# Reading a Binder Interface on a Ribosomal Protein Acetyltransferase

The target is an actinomycete [ribosomal protein bS18]-alanine N-acetyltransferase, an enzyme that acetylates the N-terminal alanine of a ribosomal protein. The sequence used here may be one domain of it.

Target sequence: MPIEDAAYPTSWSRRVFEGELDQTRSGSRHYLAALIGRRVIGYAGLWIVRDPDGDQAHVTNVVVADEHRRQGVATELMLALAREALDRGCVAWTLEVRASSEGAQALYRRFGFVPAGVRKRYYDHAEDAIVMWCHDIQTPEYRARLEELAP

The binder is a 91-residue minibinder built from three helices.

Starting binder sequence: GPLEELDDFQDEFLDKYAAGEIDLEKFEEYKKRFEKIESDVKELLKNEPADSSEDKLLKEAIIQNLGAFGNLMPLVYDKLEEEEEEEEAAQ

Co-folded model of the target and the binder:
Amino acid sequence: MPIEDAAYPTSWSRRVFEGELDQTRSGSRHYLAALIGRRVIGYAGLWIVRDPDGDQAHVTNVVVADEHRRQGVATELMLALAREALDRGCVAWTLEVRASSEGAQALYRRFGFVPAGVRKRYYDHAEDAIVMWCHDIQTPEYRARLEELAP
Amino acid sequence: GPLEELDDFQDEFLDKYAAGEIDLEKFEEYKKRFEKIESDVKELLKNEPADSSEDKLLKEAIIQNLGAFGNLMPLVYDKLEEEEEEEEAAQ
Repeated sequence: MPIEDAAYPTSWSRRVFEGELDQTRSGSRHYLAALIGRRVIGYAGLWIVRDPDGDQAHVTNVVVADEHRRQGVATELMLALAREALDRGCVAWTLEVRASSEGAQALYRRFGFVPAGVRKRYYDHAEDAIVMWCHDIQTPEYRARLEELAP
Repeated sequence: GPLEELDDFQDEFLDKYAAGEIDLEKFEEYKKRFEKIESDVKELLKNEPADSSEDKLLKEAIIQNLGAFGNLMPLVYDKLEEEEEEEEAAQ
């Protein structure tokens, strides 16, 4: 299709994301993709934010293609992010989630996240974002929680 | 384009913050830059035809990334404000 070939931003953005997955494992950013064969079926990402009271991981996204939902992909992506946060020495991690995404919120609660605030009308001109936090992740108890979530 | 600008901006901001090189004045400059970039990205995504599952997936990933950065900025502001108050109190 001509529009897609004419450097439609989505096509360019996909290459940048894939490049960042390959290039940003060091430093403050860690991005990963879930694949079946060569097809990307999910994305997840994390920033490491330095803090004198303990570094924090900030989840940038967790998305799974509609046709692959309910197959444990989001759980696997979250486990990979959690392990990266632990490996980087983070003491807490946080995310934002659409208020309407009840399934995602339930998953995050299983990972130990609790609501901590609301950002009004952030998504799609009208939908609120729920800010969730998970603290004390460098404990044996949290590691045990992650083991229980693993397949 | 706007997505490359977003990526470059986030990398710069995170690096400068980690290095302790952002004060409140510099933070306000970064905030204005982010607001412009966010607006440009949202406009681009609104006008985008999402013809494939991969396009829809990438679009949602970008929207979530913007949201995460929007949450980060107020947290950084609060931290910088606390640091400035502590410095003033120590004088």

The site is a sheet surface with a greasy middle and a charged rim. Target strand residues V40, I41, Y43, W47, V49, V63 and V64 supply the hydrophobic part. Around them lie the target's basic R29, R39, R98 and R119, and its acidic D51, D53 and E67. Binder helix 3 covers most of this surface, while helix 1 runs past W47 and R29. All structures and binding effects here are computed, taken from a structure prediction model's scoring of the interface, and none is measured.

## Helix 3 and the central strands

Problem: In helix 3 of the binder, L57 lies on the target's central strands and L72 lies on W47 and V49. What happens with the substitutions L57D and L72Q?

Solution: The pair scores far below the parent sequence, which stays unchanged. L57 packs against V40, I41, G42, Y43, V63 and V64, but D57 keeps only V63 and adds A65. Q72 gives up W47, holds V49 and gains a hydrogen bond to H58. The likely reason is that a charged side chain suits a greasy surface poorly, though the step doesn't separate the two substitutions.

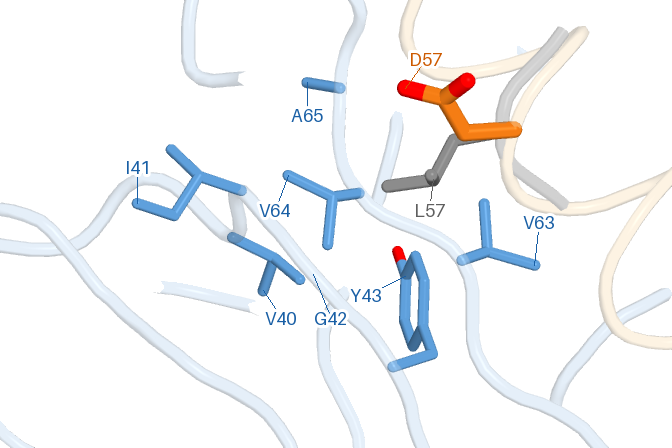
L57D on the binder, with the old side chain in gray, the new one in orange and target residues V40, I41, G42, Y43, V63, V64 and A65 in blue. In every panel, a dashed line is a polar contact in that particular model; some don't hold up in repeat predictions, and the text doesn't count them.

Problem: Binder residue E48, in the loop before helix 3, has no steady target contact, and G67, in helix 3, only grazes E96 and Y122. How do E48N and G67D fare?

Solution: This step ranks level with the parent sequence, which is kept. D67 forms a salt bridge with target R98, but binder E60 loses its own salt bridge to that arginine. N48 makes only a light contact with Y8. One acid seems to have replaced another, which would explain the lack of net change.

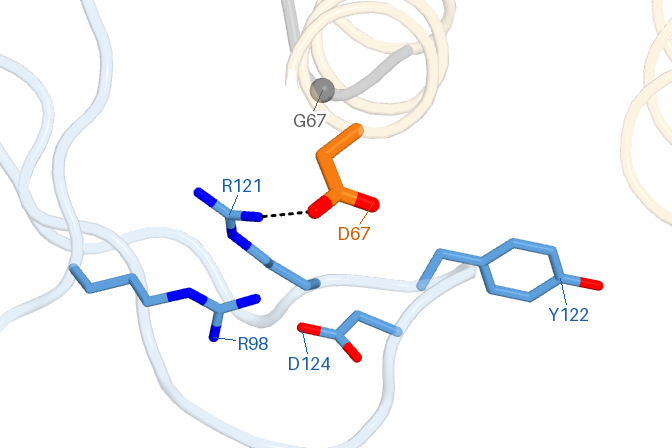
G67D on the binder, with target residues R98, R121, Y122 and D124.

Problem: N65, in the middle of helix 3, hydrogen-bonds to target Y31 and pairs backbone to backbone with T60. E38 in helix 2 and P49 in the loop have no steady contact. What do E38M, P49M and N65K do together?

Solution: A large predicted loss follows, and the parent sequence stands. The model settles on no reliable placement for this variant, so its new contacts can't be read. Lysine is longer than asparagine and carries a charge, which may not fit at position 65, but the other two substitutions could also contribute.

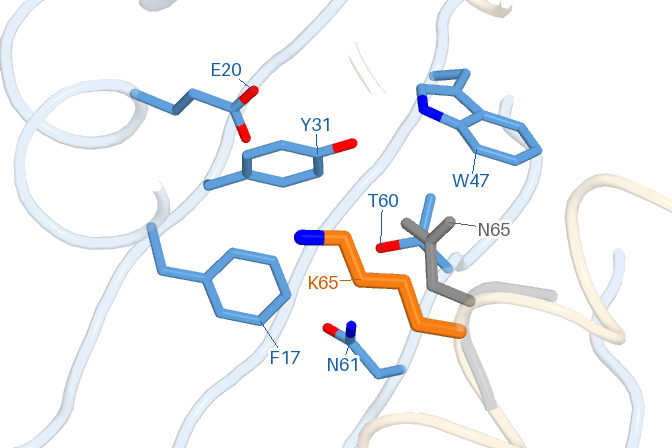
N65K laid onto the earlier design's pose, with target residues F17, E20, Y31, W47, T60 and N61.

## The later turns of helix 3 and the outer contacts

Problem: Further along helix 3, the backbone of G70 hydrogen-bonds to target R119, and L75 lightly touches H58 and W133. What is the effect of G70D with L75Y?

Solution: The calculation favors this step, and both substitutions are carried into the parent sequence. Y75 packs on V49, Q56, H58 and W133 and hydrogen-bonds to D51 and Q56. D70 keeps the backbone bond to R119. Tyrosine offers both an aromatic ring and a polar group, which plausibly suits this mixed patch, though D70 may share the credit.

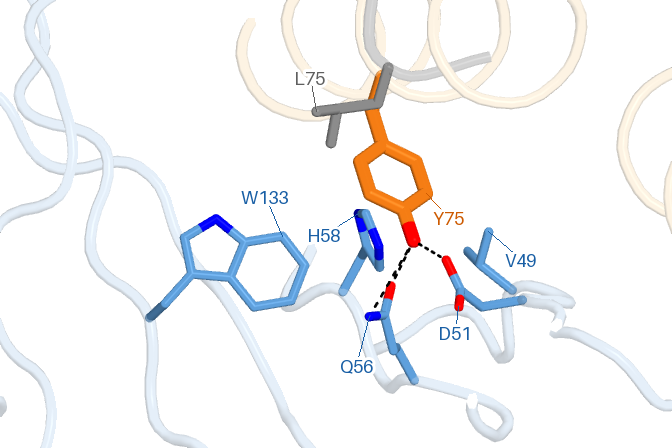
L75Y on the binder, with target residues V49, D51, Q56, H58 and W133.

Problem: Near the end of helix 1, A18 brushes target R50. E4, at the start of that helix, and E48 in the loop have no steady contact. Where do E4Q, A18G and E48T leave the design?

Solution: About where it was, so the parent sequence is retained. G18 still only brushes R50, and Q4 and T48 reach nothing steadily. Elsewhere, N71 gains a hydrogen bond to R119. Substitutions at positions that barely meet the target have little to change.

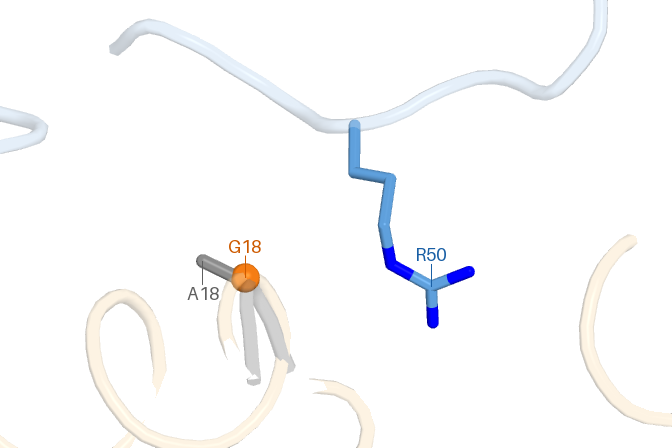
A18G on the binder, with target residue R50.

Problem: E54 sits early in helix 3 beside target R39, L72 packs on W47, V49 and H58, and Y75 has the contacts just described. What follows from E54R, L72I and Y75H?

Solution: The trio ranks far worse, and the parent sequence is unchanged. R54 loses contact with R39, and H75 keeps only the hydrogen bond to Q56. I72 holds the same three neighbors as the leucine, so its contacts explain nothing. Placing a positive charge near R39 is one plausible cause, but the step can't isolate it.

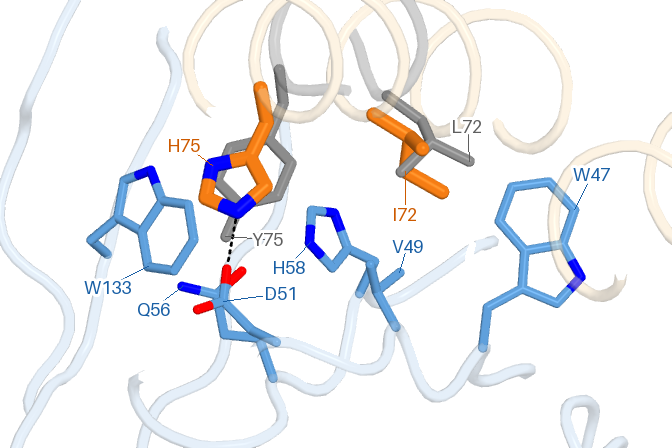
Y75H and L72I on the binder, with target residues W47, V49, D51, Q56, H58 and W133.

Problem: E4 in helix 1, K31 in helix 2 and P74 in helix 3 all lack a steady target contact. What do E4Q, K31F and P74S bring?

Solution: A predicted gain, and all three substitutions join the parent sequence. S74 hydrogen-bonds to target R119, Q4 lightly touches T10 and Q23, and F31 still meets nothing on the target. Y17 also gains a hydrogen bond to D51, and N65 regains its bond to Y31. The small polar serine beside an arginine is the clearest new contact, but the gain belongs to the group.

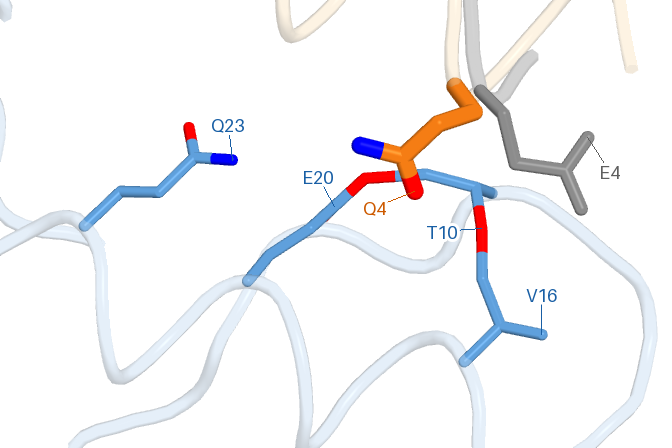
E4Q on the binder, with target residues T10, V16, E20 and Q23.

## Helix 1 beside helix 3

Problem: In the current parent sequence, A18 packs on target R50 and E48 packs on W12, while E85, near the end of helix 3, touches nothing steadily. How do A18G, E48T and E85K score?

Solution: They score about level, so nothing is carried forward. G18 only grazes R50, T48 leaves W12, and K85 stays clear of the target. Y17 loses its hydrogen bond to D51, and N65 loses its backbone pairing with T60. These contacts at the margin appear to count for little in the prediction.

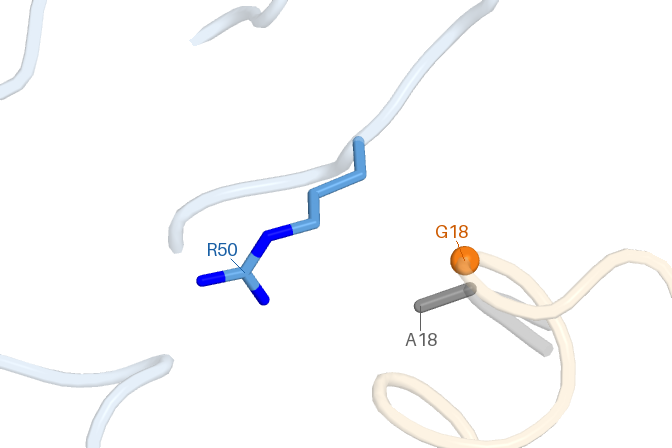
A18G on the binder, with target residue R50.

Problem: On helix 3, A61 packs on target Y43, N65 packs on Y8 and W47, and G67 brushes E96. What if all three become aromatic, as A61F, N65Y and G67Y?

Solution: The calculation strongly disfavors it, and the parent sequence holds. The new rings do find contacts: F61 reaches W12, Y31, N61 and V63 as well as Y43, Y65 meets Y31, W47 and T60, and Y67 meets Y122, Y123 and D124. Yet the whole pose shifts, and L58 loses Y43. Three large side chains probably need more room than the close fit allows.

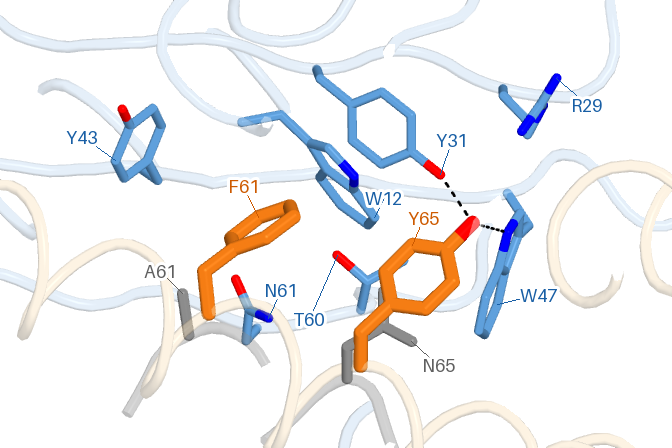
A61F and N65Y on the binder, with target residues W12, R29, Y31, Y43, W47, T60 and N61.

Problem: L14 of helix 1 packs on target S28 and W47, L58 of helix 3 packs on P9 and Y43, and S74 hydrogen-bonds to R119. How do L14F, L58F and S74R rank?

Solution: They rank worse than the parent sequence, which remains. F14 keeps both of its neighbors, while F58 trades Y43 for Y8. R74 lies against R119, like charge beside like charge, and the serine's hydrogen bond is gone. That repulsion is a reasonable suspect, although the phenylalanines may matter too.

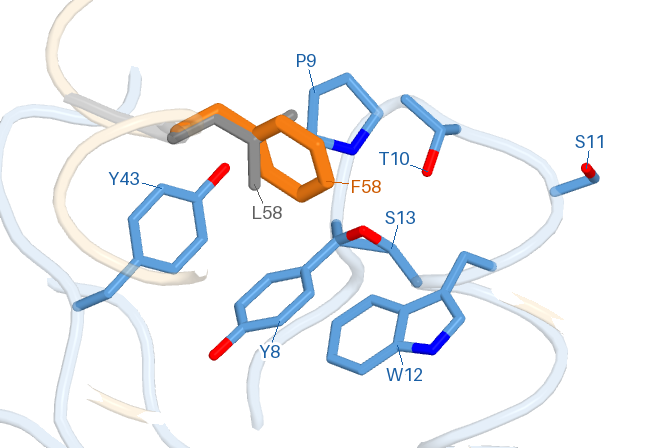
L58F on the binder, with target residues Y8, P9, T10, S11, W12, S13 and Y43.

## The R119 side and the loop edge

Problem: N71 of helix 3 packs on target R119 and V131, S53 hydrogen-bonds to E67, and E48 packs on W12. What do E48T, S53E and N71F change?

Solution: Nothing clear in the ranking, so the parent sequence stays. F71 spreads over H58, T94, E96, R119 and V131, while E53 sits close to E67 with the same negative charge. T48 swaps W12 for I3. The broader packing at 71 may offset the poor charge pairing at 53, but the step doesn't test that.

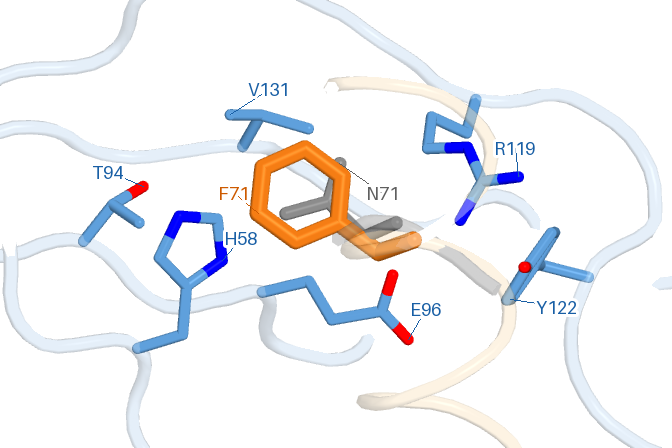
N71F on the binder, with target residues H58, T94, E96, R119, Y122 and V131.

Problem: E38 in helix 2 and D55 in helix 3 have no steady contact, and S53 has its bond to target E67. What comes of E38L, S53G and D55E?

Solution: No real change is predicted, and the parent sequence is kept. L38 now packs on Y123, G53 loses the bond to E67, and E55 still touches nothing. The hydrogen bond at 53 seems to carry little weight, unless the new contact at 38 makes up for it.

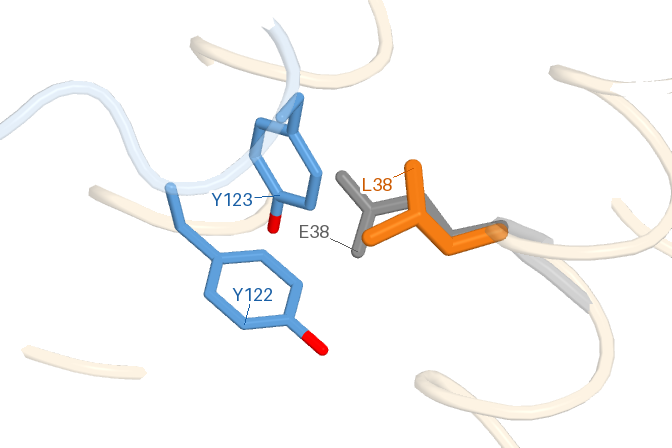
E38L on the binder, with target residues Y122 and Y123.

## W47 and its surroundings

Problem: D11 in helix 1 forms a salt bridge with target R29, A18 packs on R50, and N65 holds Y31, Y8, W47 and T60. What results from D11Q, A18D and N65W?

Solution: A predicted loss, leaving the parent sequence as it was. Q11 still hydrogen-bonds to R29 but has no charge to pair with it. D18 stays on R50. W65 keeps Y31, W47 and T60 but leaves Y8. The lost charge pairing and the bulk of tryptophan are both possible causes, and this step can't choose between them.

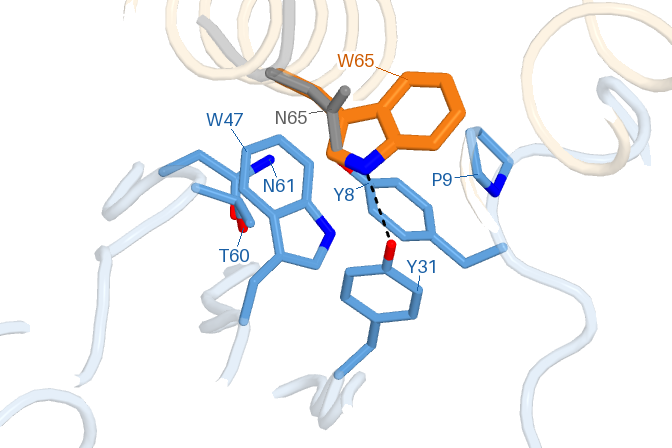
N65W on the binder, with target residues Y8, P9, Y31, W47, T60 and N61.

Problem: A18 and E48 pack on target R50 and W12. What does the pair A18G and E48T do without any other substitution?

Solution: It scores much the same as the parent sequence, which is retained. G18 only skims R50, and T48 no longer reaches W12. D15 gains a hydrogen bond to S28, while Y17 loses its bond to D51. Both positions lie at the edge, where a smaller side chain seems to cost little.

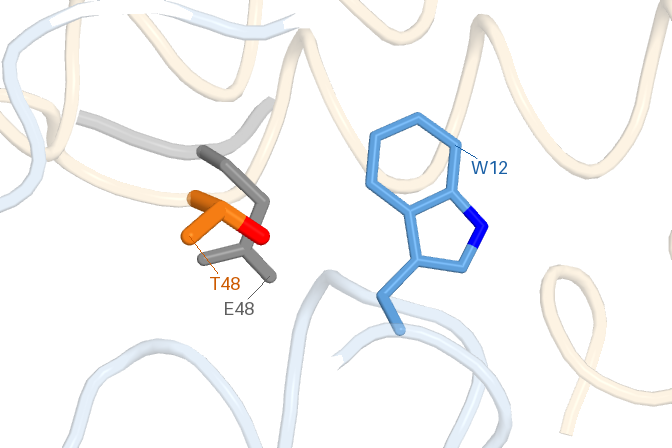
E48T on the binder, with target residue W12.

Problem: L14 rests on target S28 and W47, and S53 bonds to E67. How do L14I and S53E compare?

Solution: Their rank is essentially unchanged, so neither is adopted. I14 keeps W47 and drops S28, while E53 lies near the acidic D66 and E67. E54 also loses its packing on R39. Isoleucine is as greasy as leucine, which probably preserves what matters against W47.

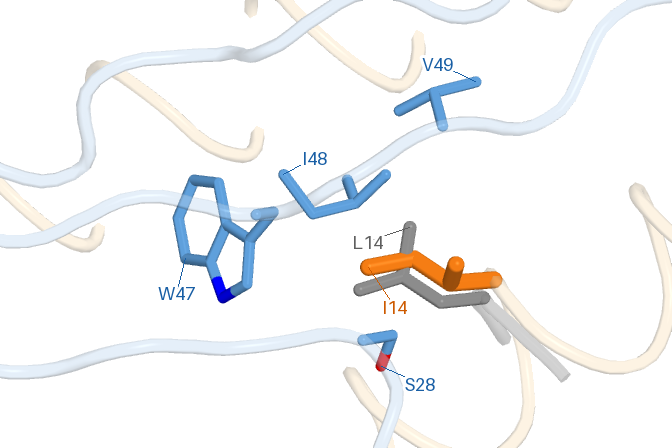
L14I on the binder, with target residues S28, W47, I48 and V49.

Problem: L58 packs on target P9 and Y43, and L72 packs on W47, V49 and H58. What happens with L58F and L72Y?

Solution: The design falls far below the parent sequence, which stands. F58 contacts only W12, Y72 loses W47, and the pose shifts. Q10, L14 and Y17 each lose contacts as well. Larger aromatic rings in place of two leucines may push the helices out of their fit, though which one matters more is unknown.

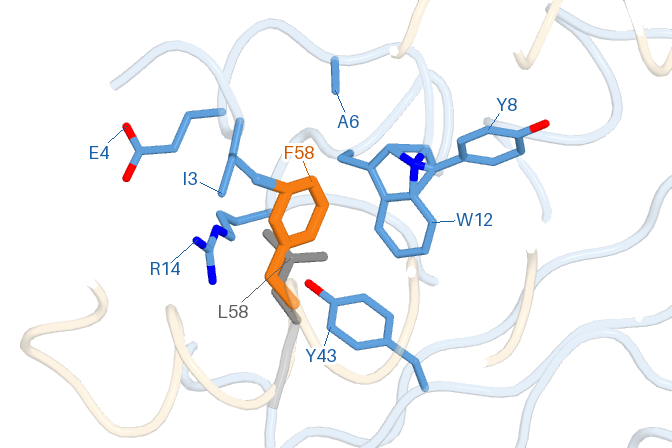
L58F on the binder, with target residues I3, E4, A6, Y8, W12, R14 and Y43.

Problem: D11 pairs with target R29, and A68, in helix 3, packs on W47 and T60. What do D11T and A68K do?

Solution: They are disfavored by the calculation, and the parent sequence is unchanged. T11 barely meets S28 and R29, so the salt bridge is gone. K68 keeps W47 and T60 and adds a hydrogen bond to the backbone of E96. Losing the charge pair with R29 is the plainest explanation, but a long, charged lysine in a tight spot could also contribute.

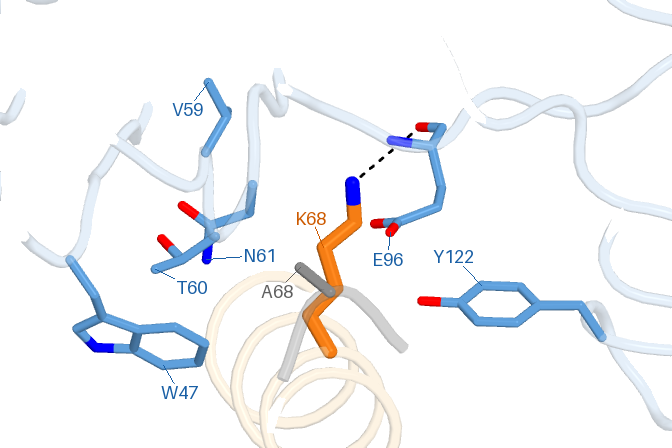
A68K on the binder, with target residues W47, V59, T60, N61, E96 and Y122.

Problem: S53 bonds to target E67, N71 packs on R119 and V131, and Y75 holds D51, Q56, H58 and W133. How do S53E, N71F and Y75Q fare together?

Solution: The step lands level with the parent sequence, and no substitution is taken up. Q75 keeps only H58, and E53 sits near D66. F71 again covers H58, T94, E96, R119 and V131. Its added packing may compensate for what is lost at 75, or the tyrosine's contacts may matter less than they appear to.

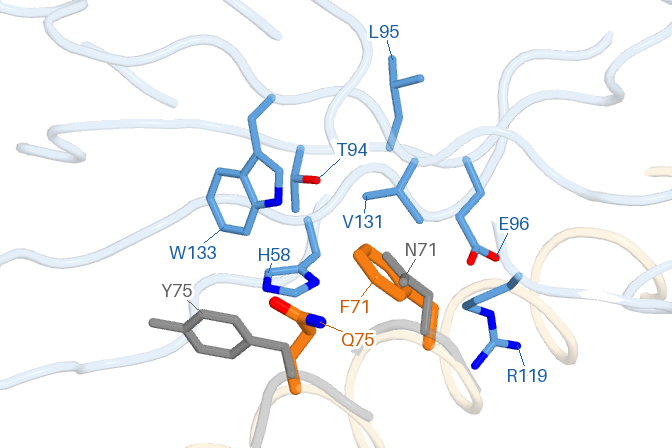
N71F and Y75Q on the binder, with target residues H58, T94, L95, E96, R119, V131 and W133.

## The final sequence

The overall best is the parent sequence that includes G70D, L75Y, E4Q, K31F and P74S. It ranks better than the starting design, and its interface is predicted with confidence.

Final binder sequence: GPLQELDDFQDEFLDKYAAGEIDLEKFEEYFKRFEKIESDVKELLKNEPADSSEDKLLKEAIIQNLGAFDNLMSYVYDKLEEEEEEEEAAQ

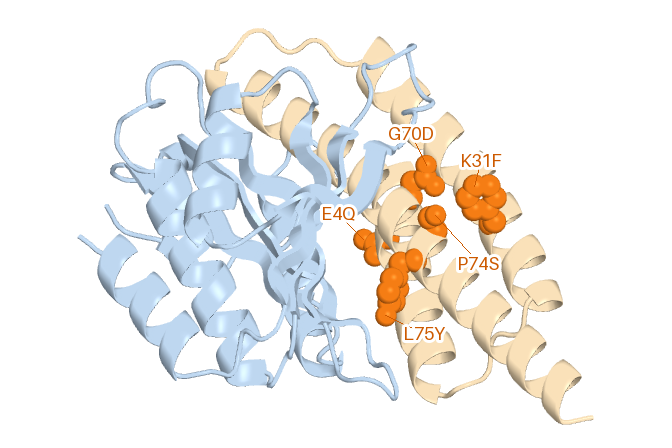
The whole final complex, with the target in pale blue, the binder in pale orange and the side chains that differ from the start as orange spheres.

## What this target wants from a binder

The predictions favor a greasy core on helix 3. Leucines at 57, 58 and 72 cover the target's central strands, Y43 and W47, and every step that replaces one of them ranks worse, always alongside another substitution. Position 14 on helix 1 also faces W47 and accepts isoleucine.

Close packing favors small side chains at 61 and 68, and asparagine at 65. Lysine, tyrosine and tryptophan at 65 all appear in steps that score lower, though never alone.

On the rim, charge should complement the target. An acid at 11 suits R29, and both neutral replacements come with a predicted loss. Near R39 and R119, added arginines at 54 and 74 appear only in disfavored steps. Serine at 74 and aspartate at 70 accompany gains beside R119. Tyrosine at 75 also arrives with a gain, but glutamine there can hold level when F71 is present.

Positions 18, 48 and 53 tolerate several changes, so they offer little leverage. What to avoid is charge in the greasy core, extra bulk where helix 3 lies close, and positive charge beside the target's arginines.